# Substitutions along a minibinder helix facing a DUF1801 protein

We began with an 87-residue minibinder that laid its first helix across the strands and loops of its target, a DUF1801 domain-containing protein from a Microbacteriaceae bacterium. Every complex here was a computed model, and every binding outcome was predicted from such models rather than measured.

The target sequence: MRKLERDEAELYFDLIPKSQAEVLLDLRARLVKLAKAEEDLIISYQLPTIRVEGKNFLAFAAWKDFYSIYLLSGRLGEFIADELTQGDLDKSTLRFAWNERVTDKTLKLLIKAKKEELAAKAR

The starting binder: MSAYEEGYDVFLGRMLGLMDEAENGRVDPPEFERGFALYDDYFAAFLEAKRLVAAAPSEAAVEPEVREILREPARRLDRAIEELERQ

Backbone model:
């Protein structure tokens, strides 16, 4: 499994339509601020990834008709499914139409659940 | 929404989670490497499917070809991921 450098992450945004890049960069900026994540762009498996305290936290991607947030956890979706008010959750993938902006309420839910999961794994 | 892209999206999300588990020592390394090899095969098939769609007048025009290209790689990968996730 190959970990990509920051320059490759910046190329990701150069290779998608500008309107899509604006949506994802807004999403990233809000995640970094709300989760107090590392500001460096990281690629895990060719996708932009948010890291918190040296650990992969959430990843995300653009597709033709939608964008996705990846929970990086087979079980985290089960814990938050009843509290989600937007998006289409399928296993560890949370999918949004391009015209559906992720609300700060949803981002805070994801961040809280993910921080609790990582804290539990650290004991 | 494009069914072939949604399929890849789900596999990608599952593989990212397994990669994180492997980094934390929760997945057997040889077993993960076998699953990753199947993911590479699926990704190659996905890229071929994407090129067919890009060259076609519409996705519908090549839907049977796309489905055929992805069928076996997706089936093998799904089985491997399910086995890894049960660990």
């Amino acid at each position: 499994m190959r970990k990509l450098e920051r320059d490759e992450a910046e190329l990701y945004f150069d290779l998608i339509p500008k309107s899509q890049a604006e949506v994802l960069l807004d999403l990233r900026a809000r995640l970094v601020k709300l989760a107090k994540a590392e500001e460096d762009l990281i690629i895990s498996y060719q996708l932009p990834t948010i890291r918190v305290e040296g650990k992969n936290f959430l990843a995300f991607a653009a597709w033709k008709d939608f964008y996705s947030i990846y929970l990086l956890s087979g079980r985290l979706g089960e814990f938050i499914a009843d509290e989600l008010t937007q998006g289409d959750l399928d296993k560890s993938t949370l999918r949004f139409a391009w015209n559906e902006r992720v609300t700060d309420k949803t981002l805070k839910l994801l961040i809280k659940a993910k921080k609790e999961e990582l804290a539990a794994k650290a004991r | 929404m494009s069914a072939y892209e949604e399929g890849y999206d789900v596999f990608l999300g599952r593989m990212l989670g397994l990669m994180d588990e492997a980094e934390n020592g929760r997945v057997d390394p040889p077993e993960f490497e076998r699953g990753f090899a199947l993911y590479d095969d699926y990704f190659a098939a996905f890229l071929e499917a994407k090129r067919l769609v890009a060259a076609a007048p519409s996705e519908a025009a090549v839907e049977p070809e796309v489905r055929e290209i992805l069928r076996e790689p997706a089936r093998r990968l799904d089985r491997a991921i399910e086995e890894l996730e049960r660990q």

Let's walk along the binder. Near its beginning, M1, E5, E6 and Y8 met a target patch formed by W63, F66 and R95. Binder D9 reached the target's W63, S68, Y70 and R95, while V10, G13 and R14 faced the target stretch from D90 to S92. Binder L12 and L16 rested against the target's Y45 and Y70, and farther along, binder E21 and R26 lay near the target's K121.

A script chose the substitutions. Each new design was built on the best one so far, the incumbent, and compared with it.

## Design 1: L12Y

The first substitution put a tyrosine at binder position 12, where leucine had nestled among the target's Y45, L47 and Y70.

The design was predicted to bind worse, and the starting sequence remained the incumbent. The model could not place the variant reliably, so we had no new contacts to inspect. Perhaps a site bordered by two target tyrosines suited a compact, nonpolar side chain better than another ring and hydroxyl.

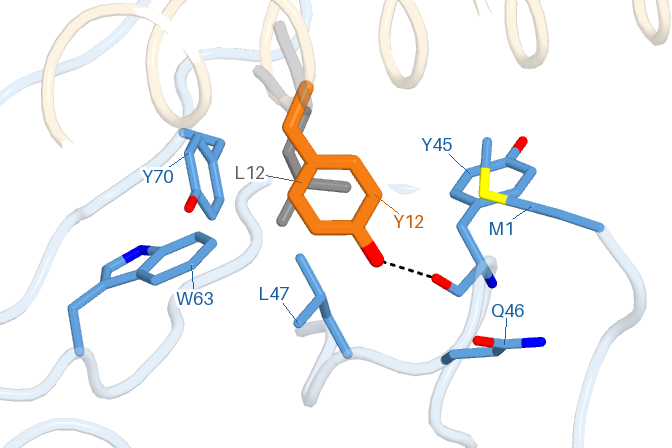
Binder L12Y beside target Y45, L47, W63 and Y70, with the old side chain in gray, the new one in orange and target residues in blue. Dashes in these pictures mark polar contacts in a single prediction; some don't hold up in repeat predictions, and the text doesn't count them.

## Design 2: N24D

At the far end of the first helix, binder N24 only grazed the target's K55. It became aspartate, similar in shape but negatively charged.

Predicted binding was essentially unchanged, and the substitution was not kept. D24 formed no lasting contact with the target. Elsewhere, binder L12 and Y39 lost touch with target Y45, and binder M19 with target S44. Simply placing an acid near a lysine was apparently not enough.

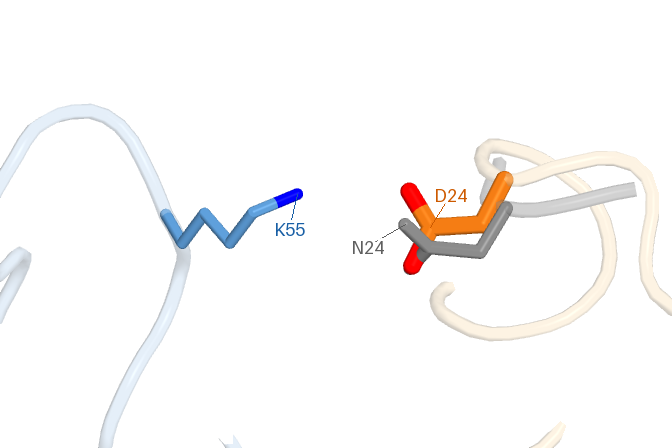
Binder N24D near target K55.

## Design 3: M1P and E5I

Here two residues changed together. Binder M1, in the opening loop against the target's F66 and R95, became proline. Binder E5, which leaned on the target's W63 and F66 close to the acidic D65, became isoleucine.

This design ranked far better and became the incumbent, so both substitutions went forward. P1 had no persistent partner, while I5 kept the contacts with both aromatic rings. Binder L12 also gained a contact with target W63, and binder L16 with target L47. Isoleucine probably offered the rings a better hydrophobic surface while removing the repulsion from D65. Neither substitution was tried alone, however, so we could not divide the credit.

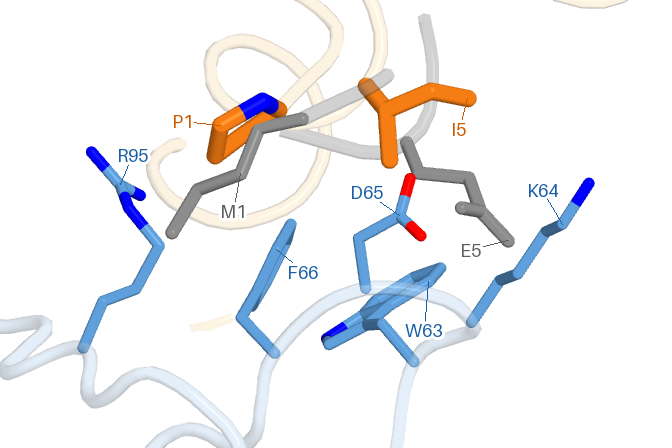
Binder M1P and E5I with target W63, D65, F66 and R95.

## Design 4: R14D

Binder R14, midway along the helix, lay against the target's K91, one positive side chain beside another. Aspartate reversed the binder's charge there.

The design was predicted to bind far worse, and arginine stayed. Yet D14 formed a salt bridge with K91 and a hydrogen bond to target S92, while binder L12 lost its contact with target W63. Those changes did not readily explain so large a drop. Arginine's long side chain, or its greater tendency to form a helix, may have mattered more than charge pairing.

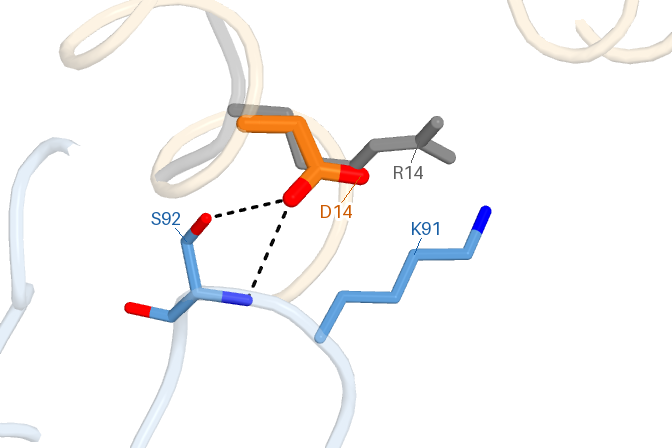
Binder R14D with target K91 and S92.

## Design 5: Y8R and D9Q

Binder Y8, which rested on target W63, became arginine, and its neighbor D9 became glutamine. That aspartate had hydrogen-bonded to the target's W63, S68 and Y70, touched F66, made a backbone hydrogen bond with T93 and formed a salt bridge with R95.

Predicted binding was greatly reduced, and the pair was dropped. No dependable binding arrangement emerged. The design had removed a negative charge beside target R95 and traded an aromatic ring for a positive charge, and either could have been responsible.

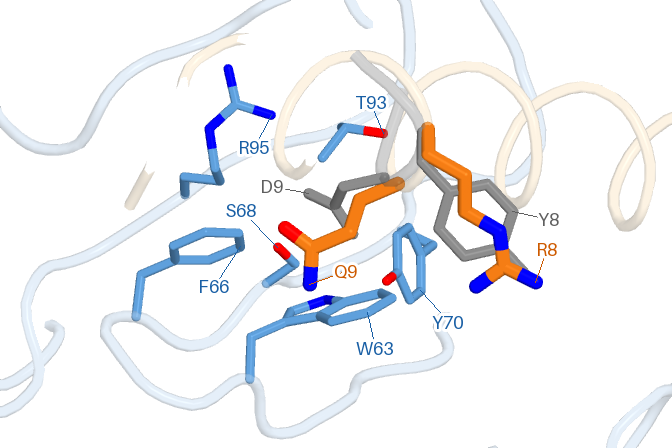
Binder Y8R and D9Q, laid onto the earlier design's pose, with target W63, F66, S68, Y70 and R95.

## Design 6: L12E and N24D

In the incumbent, binder L12 touched the target's L47 and W63. It became glutamate, and binder N24, still brushing target K55, again became aspartate.

The design ranked worse and was set aside. E12 stayed against L47 and hydrogen-bonded to target Y70, and this time D24 did form a salt bridge with K55. Since N24D had been neutral in the starting design, suspicion fell on position 12. A new hydrogen bond may not have repaid the cost of moving a charge out of water and among hydrophobic side chains.

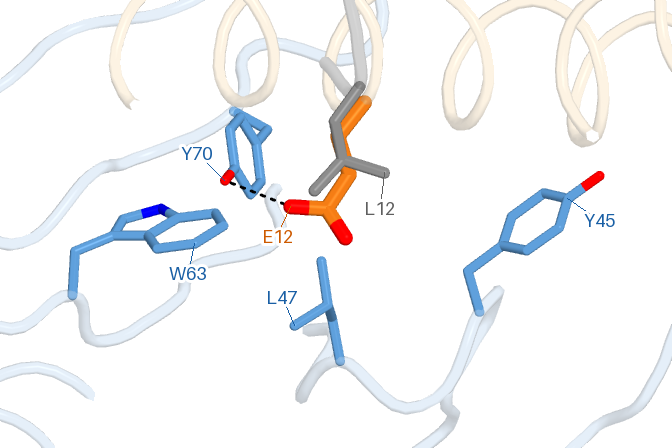
Binder L12E among target Y45, L47, W63 and Y70.

## Design 7: Y39F

This substitution took us to the binder's second helix. Y39 had touched target Y45 in the starting design but had no stable target contact in the incumbent. Phenylalanine removed just its hydroxyl.

The change was predicted to be deleterious, so tyrosine remained. F39 likewise made no consistent contact, leaving the result unexplained by the interface. The hydroxyl might have helped hold the binder's own structure.

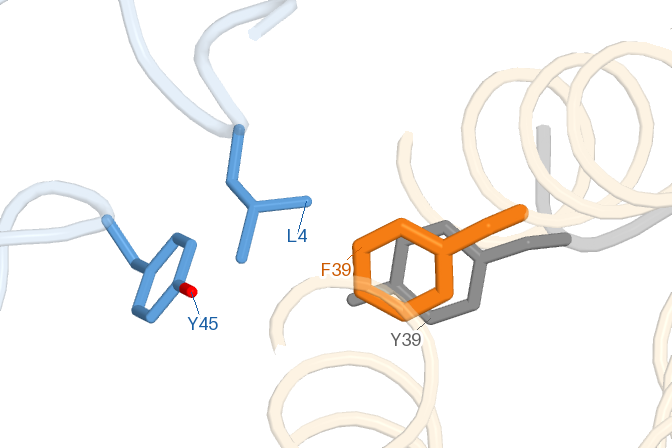
Binder Y39F with target L4 and Y45.

## Design 8: R14A

Back at binder position 14, alanine replaced the arginine lying against target K91, removing the positive charge without adding a negative one.

This design ranked far worse, and R14 was retained. The variant could not be positioned with confidence. Alanine favors helices, so poor helix formation could hardly explain both this result and R14D. What the two shared was the loss of a long, positive side chain, which may have covered K91 or steadied the binder itself.

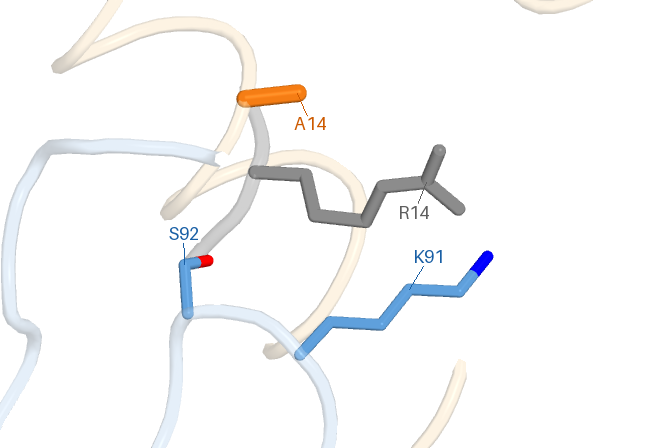
Binder R14A with target K91 and S92.

## Design 9: D9A

Now binder D9 changed alone. Alanine took away the carboxylate that had linked the target's W63, S68, Y70 and R95.

The substitution was predicted to diminish binding sharply and was discarded. The model found no convincing placement for the binder. With Y8 left in place, this design isolated position 9, and it suggested that the aspartate's polar network anchored the helix to the target's strands.

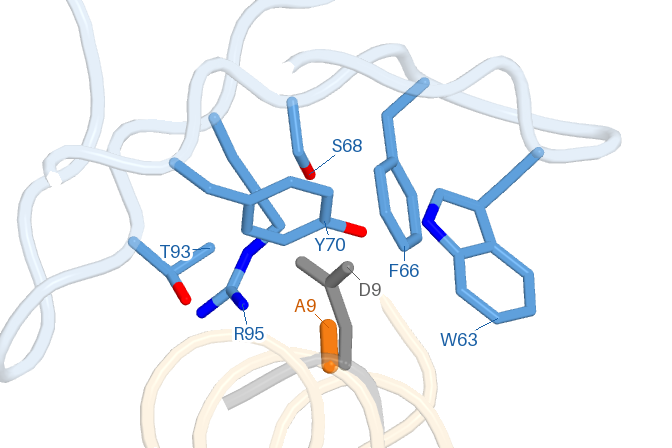
Binder D9A, laid onto the earlier design's pose, with target W63, S68, Y70 and R95.

## Design 10: D9G

The same binder aspartate, with its hydrogen bonds and its salt bridge to target R95, next became glycine.

The design was predicted to bind far worse, and the incumbent stood. Again the binder's position was uncertain. Glycine could have loosened the helix, but the simplest reading covered glutamine, alanine and glycine together: none supplied a short, negatively charged side chain to that cluster of hydrogen-bond donors.

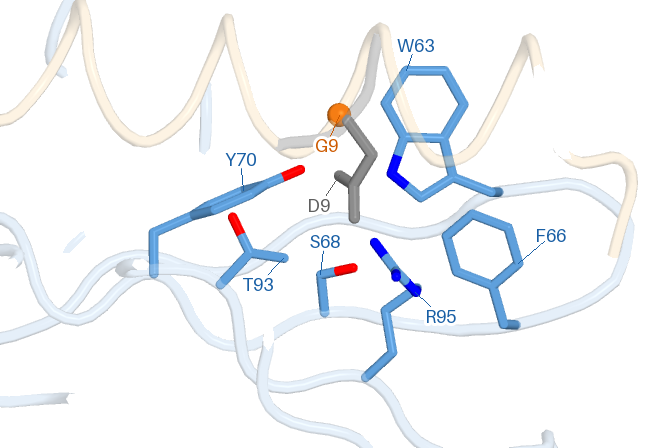
Binder D9G, laid onto the earlier design's pose, with target W63, S68, Y70, T93 and R95.

## Design 11: D20E and E21D

Two neighboring acids late in the first helix traded lengths. Binder D20, hydrogen-bonded to target N56, became glutamate. Binder E21, salt-bridged to target K121, became aspartate.

The exchange was predicted to be about neutral and was not carried forward. E20 kept the hydrogen bond and settled against the target's N56 and L72, while D21 kept the salt bridge. Binder L12 lost contact with target W63. This region seemed tolerant of a change in reach when the charges and their partners were preserved.

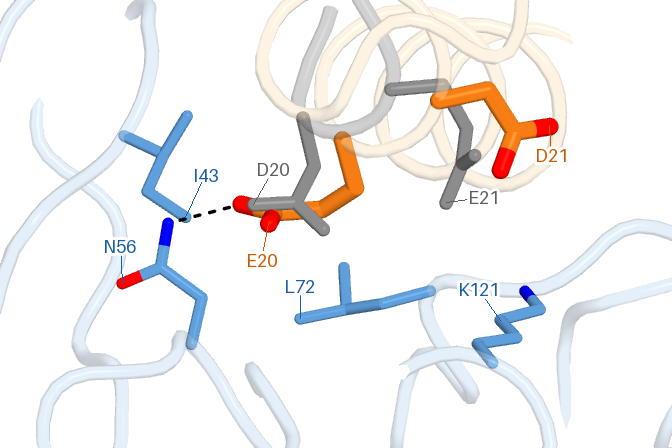
Binder D20E and E21D with target N56, L72 and K121.

## Design 12: E21W

Next, a bulky, uncharged tryptophan replaced binder E21, the partner of target K121.

Predicted binding was strongly reduced, and glutamate stayed. The salt bridge was gone, and W21 only skimmed the target's L72 and S73, although binder E23 gained a contact with the target's M1. Read alongside E21D, this suggested that position 21 needed its negative charge, and that the large ring found little surface to bury in return.

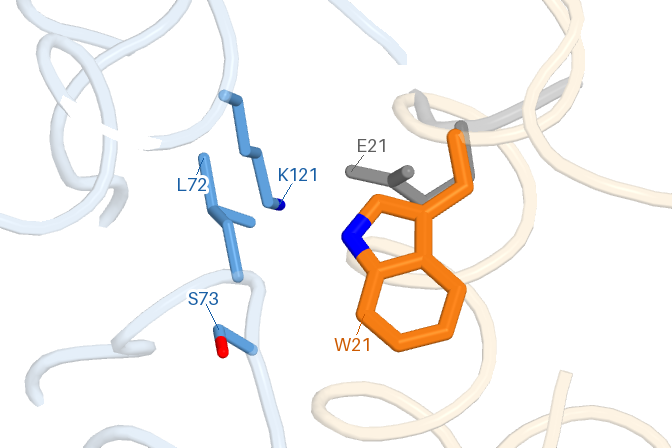
Binder E21W with target L72, S73 and K121.

## Design 13: E23L and E33S

Binder E23, in glancing contact with target N56, became leucine. Binder E33, on the second helix and without a regular target partner, became serine.

The design ranked far worse, and neither substitution was kept. It gave no trustworthy complex, and the sparse original contacts did not account for the loss. Removing two acids might have disturbed the binder itself or its attraction to basic target residues, but we could not tell which position mattered.

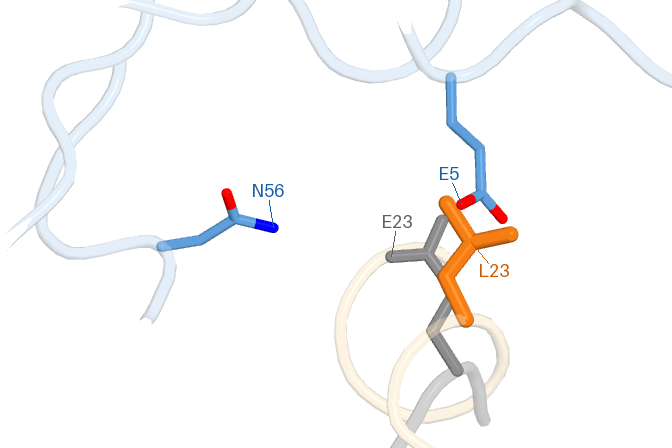
Binder E23L, laid onto the earlier design's pose, with target E5 and N56.

## Design 14: E6M and E21D

Binder E6 lay against the target's F66 and R95, with a backbone hydrogen bond to the latter. It became methionine, while binder E21, paired with target K121, again shortened to aspartate.

The combination was predicted to bind worse and was left behind. M6 still touched F66 and R95 but lacked the hydrogen bond, and D21 preserved its salt bridge. Binder P1 gained contact with target F66, whereas binder D9 lost its backbone bond with target T93, and binder L16 lost touch with target L47. Methionine may have unsettled the region around R95, though E21D was never tested alone and could have contributed.

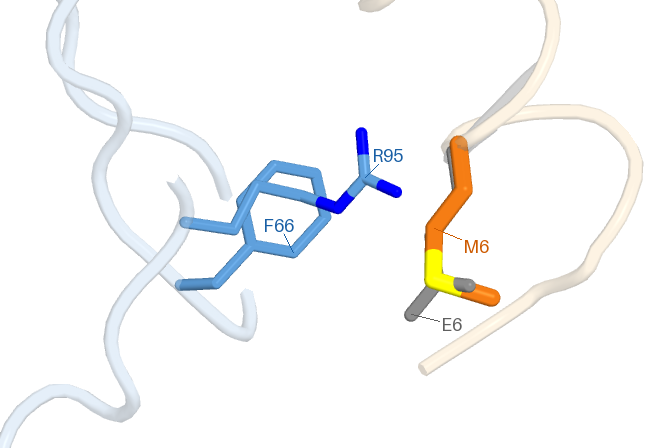
Binder E6M with target F66 and R95.

## Design 15: I5N and D20E

Binder I5, seated against the target's W63 and F66, became a polar asparagine. Binder D20, the hydrogen-bond partner of target N56, lengthened to glutamate.

The pair was predicted to be highly deleterious, and the incumbent was unchanged. The model did not settle on a reliable pose. D20E had been tolerated alongside E21D, which made I5N the likelier cause. Asparagine would cover the aromatic rings poorly and is also less at home in a helix.

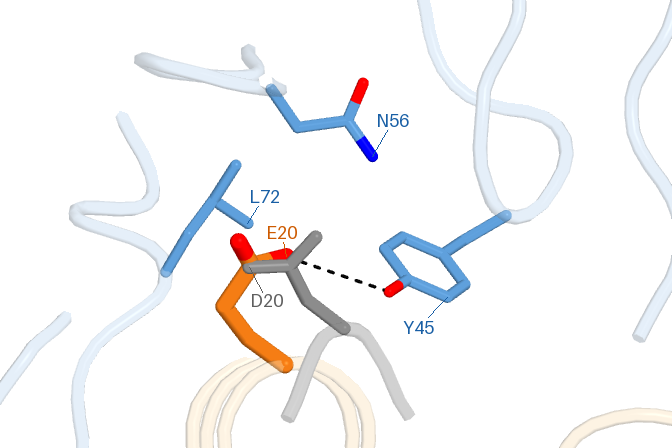
Binder D20E with target Y45, N56 and L72.

## Design 16: R26N

In the loop after the first helix, binder R26 pressed against target K121, bringing two positive charges together. It became asparagine.

The substitution was predicted to boost binding, and this design became the incumbent. N26 made no sustained target contact, so the gain probably came from relieving repulsion at the lysine that binder E21 paired with. Recall that binder R14 also sat beside a lysine, yet both replacements there ranked far worse. Like charges alone had not told us which arginine was dispensable.

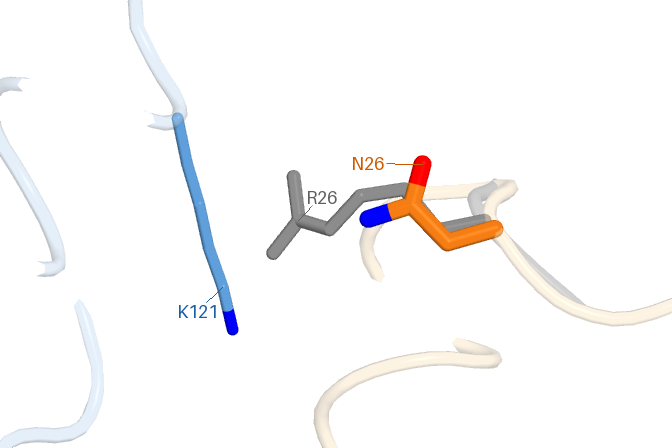
Binder R26N near target K121.

## Design 17: V10F and L12Y

In the new incumbent, binder V10 touched the target's D90 and K91, and binder L12 touched the target's W63 and Y70. They became phenylalanine and tyrosine, respectively.

The design was predicted to bind far worse and was not retained. Its placement was too uncertain to read contacts from. L12Y had already ranked worse in the starting design, and a second large ring may have added crowding, although the effect of V10F was not isolated.

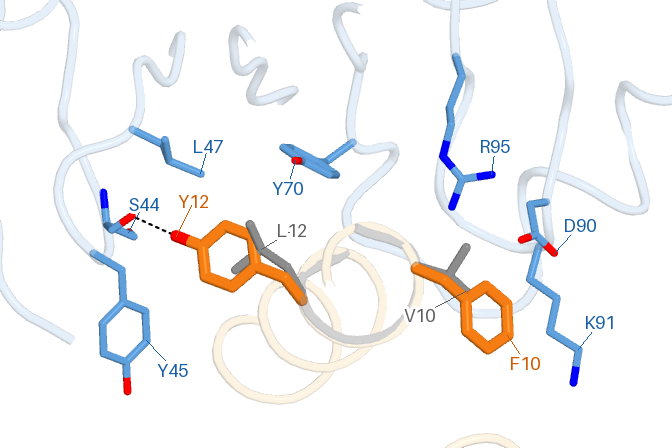
Binder V10F and L12Y with target Y45, L47, Y70, D90, K91 and R95.

## Design 18: V10T

Binder V10, against target D90 and K91, then became threonine. This kept the branched shape and exchanged a methyl group for a hydroxyl.

Predicted binding was improved, and the design became the incumbent. T10 retained both contacts and added hydrogen bonds to the target's D90 and R95. Binder E6 also came near the like-charged target D88, evidently without canceling the gain. The likely advantage was a polar group for polar neighbors, with almost no change in bulk.

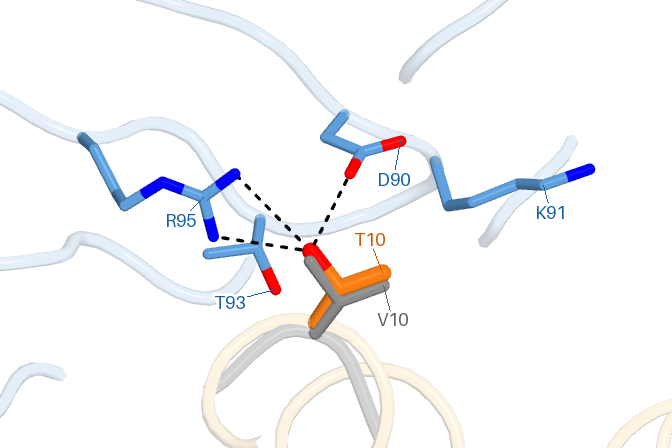
Binder V10T with target D90, K91, T93 and R95.

## M1P, E5I, V10T and R26N together

That last incumbent was the best design overall. It ranked far better than the start, and its interface was modeled with confidence.

Its sequence: PSAYIEGYDTFLGRMLGLMDEAENGNVDPPEFERGFALYDDYFAAFLEAKRLVAAAPSEAAVEPEVREILREPARRLDRAIEELERQ

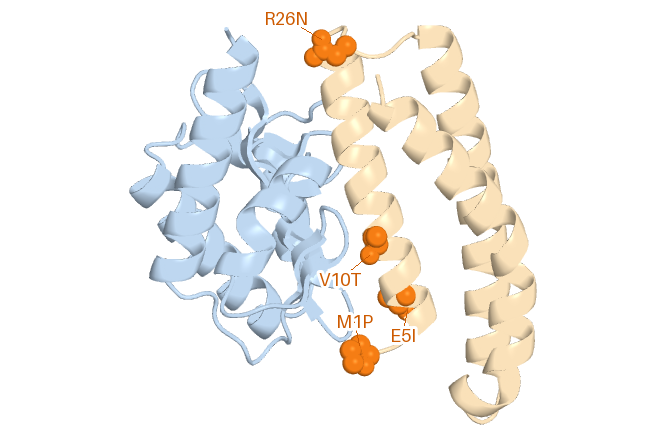
The whole final complex, with the target in pale blue, the binder in pale orange and the side chains changed by M1P, E5I, V10T and R26N as orange spheres.

So what did this target want? The predictions favored a helix anchored by aspartate at binder position 9, facing the target's W63, S68, Y70 and R95. Beside it, they favored a small hydrogen-bonding threonine at 10 and a hydrophobic isoleucine at 5, which arrived together with proline at 1. Binder Y8, L16 and M19 supplied further nonpolar contacts, though none was varied alone.

Farther along, the predictions favored an acid at binder position 21 for target K121, and a neutral residue at 26. The best design also kept binder E6 against target R95, binder D20 bonded to target N56, and binder E23 paired with target K3. Leucine at 12, arginine at 14 and tyrosine at 39 outranked their replacements, even though L12 and Y39 were not among the final steady contacts.

The predictions argued against removing the acid at 9 or 21, shortening 14, putting a tyrosine or an acid at 12, and probably making 5 polar. They gave no automatic reward for a new salt bridge, and favored designs that left the network around binder D9 intact while matching the chemistry at its edges.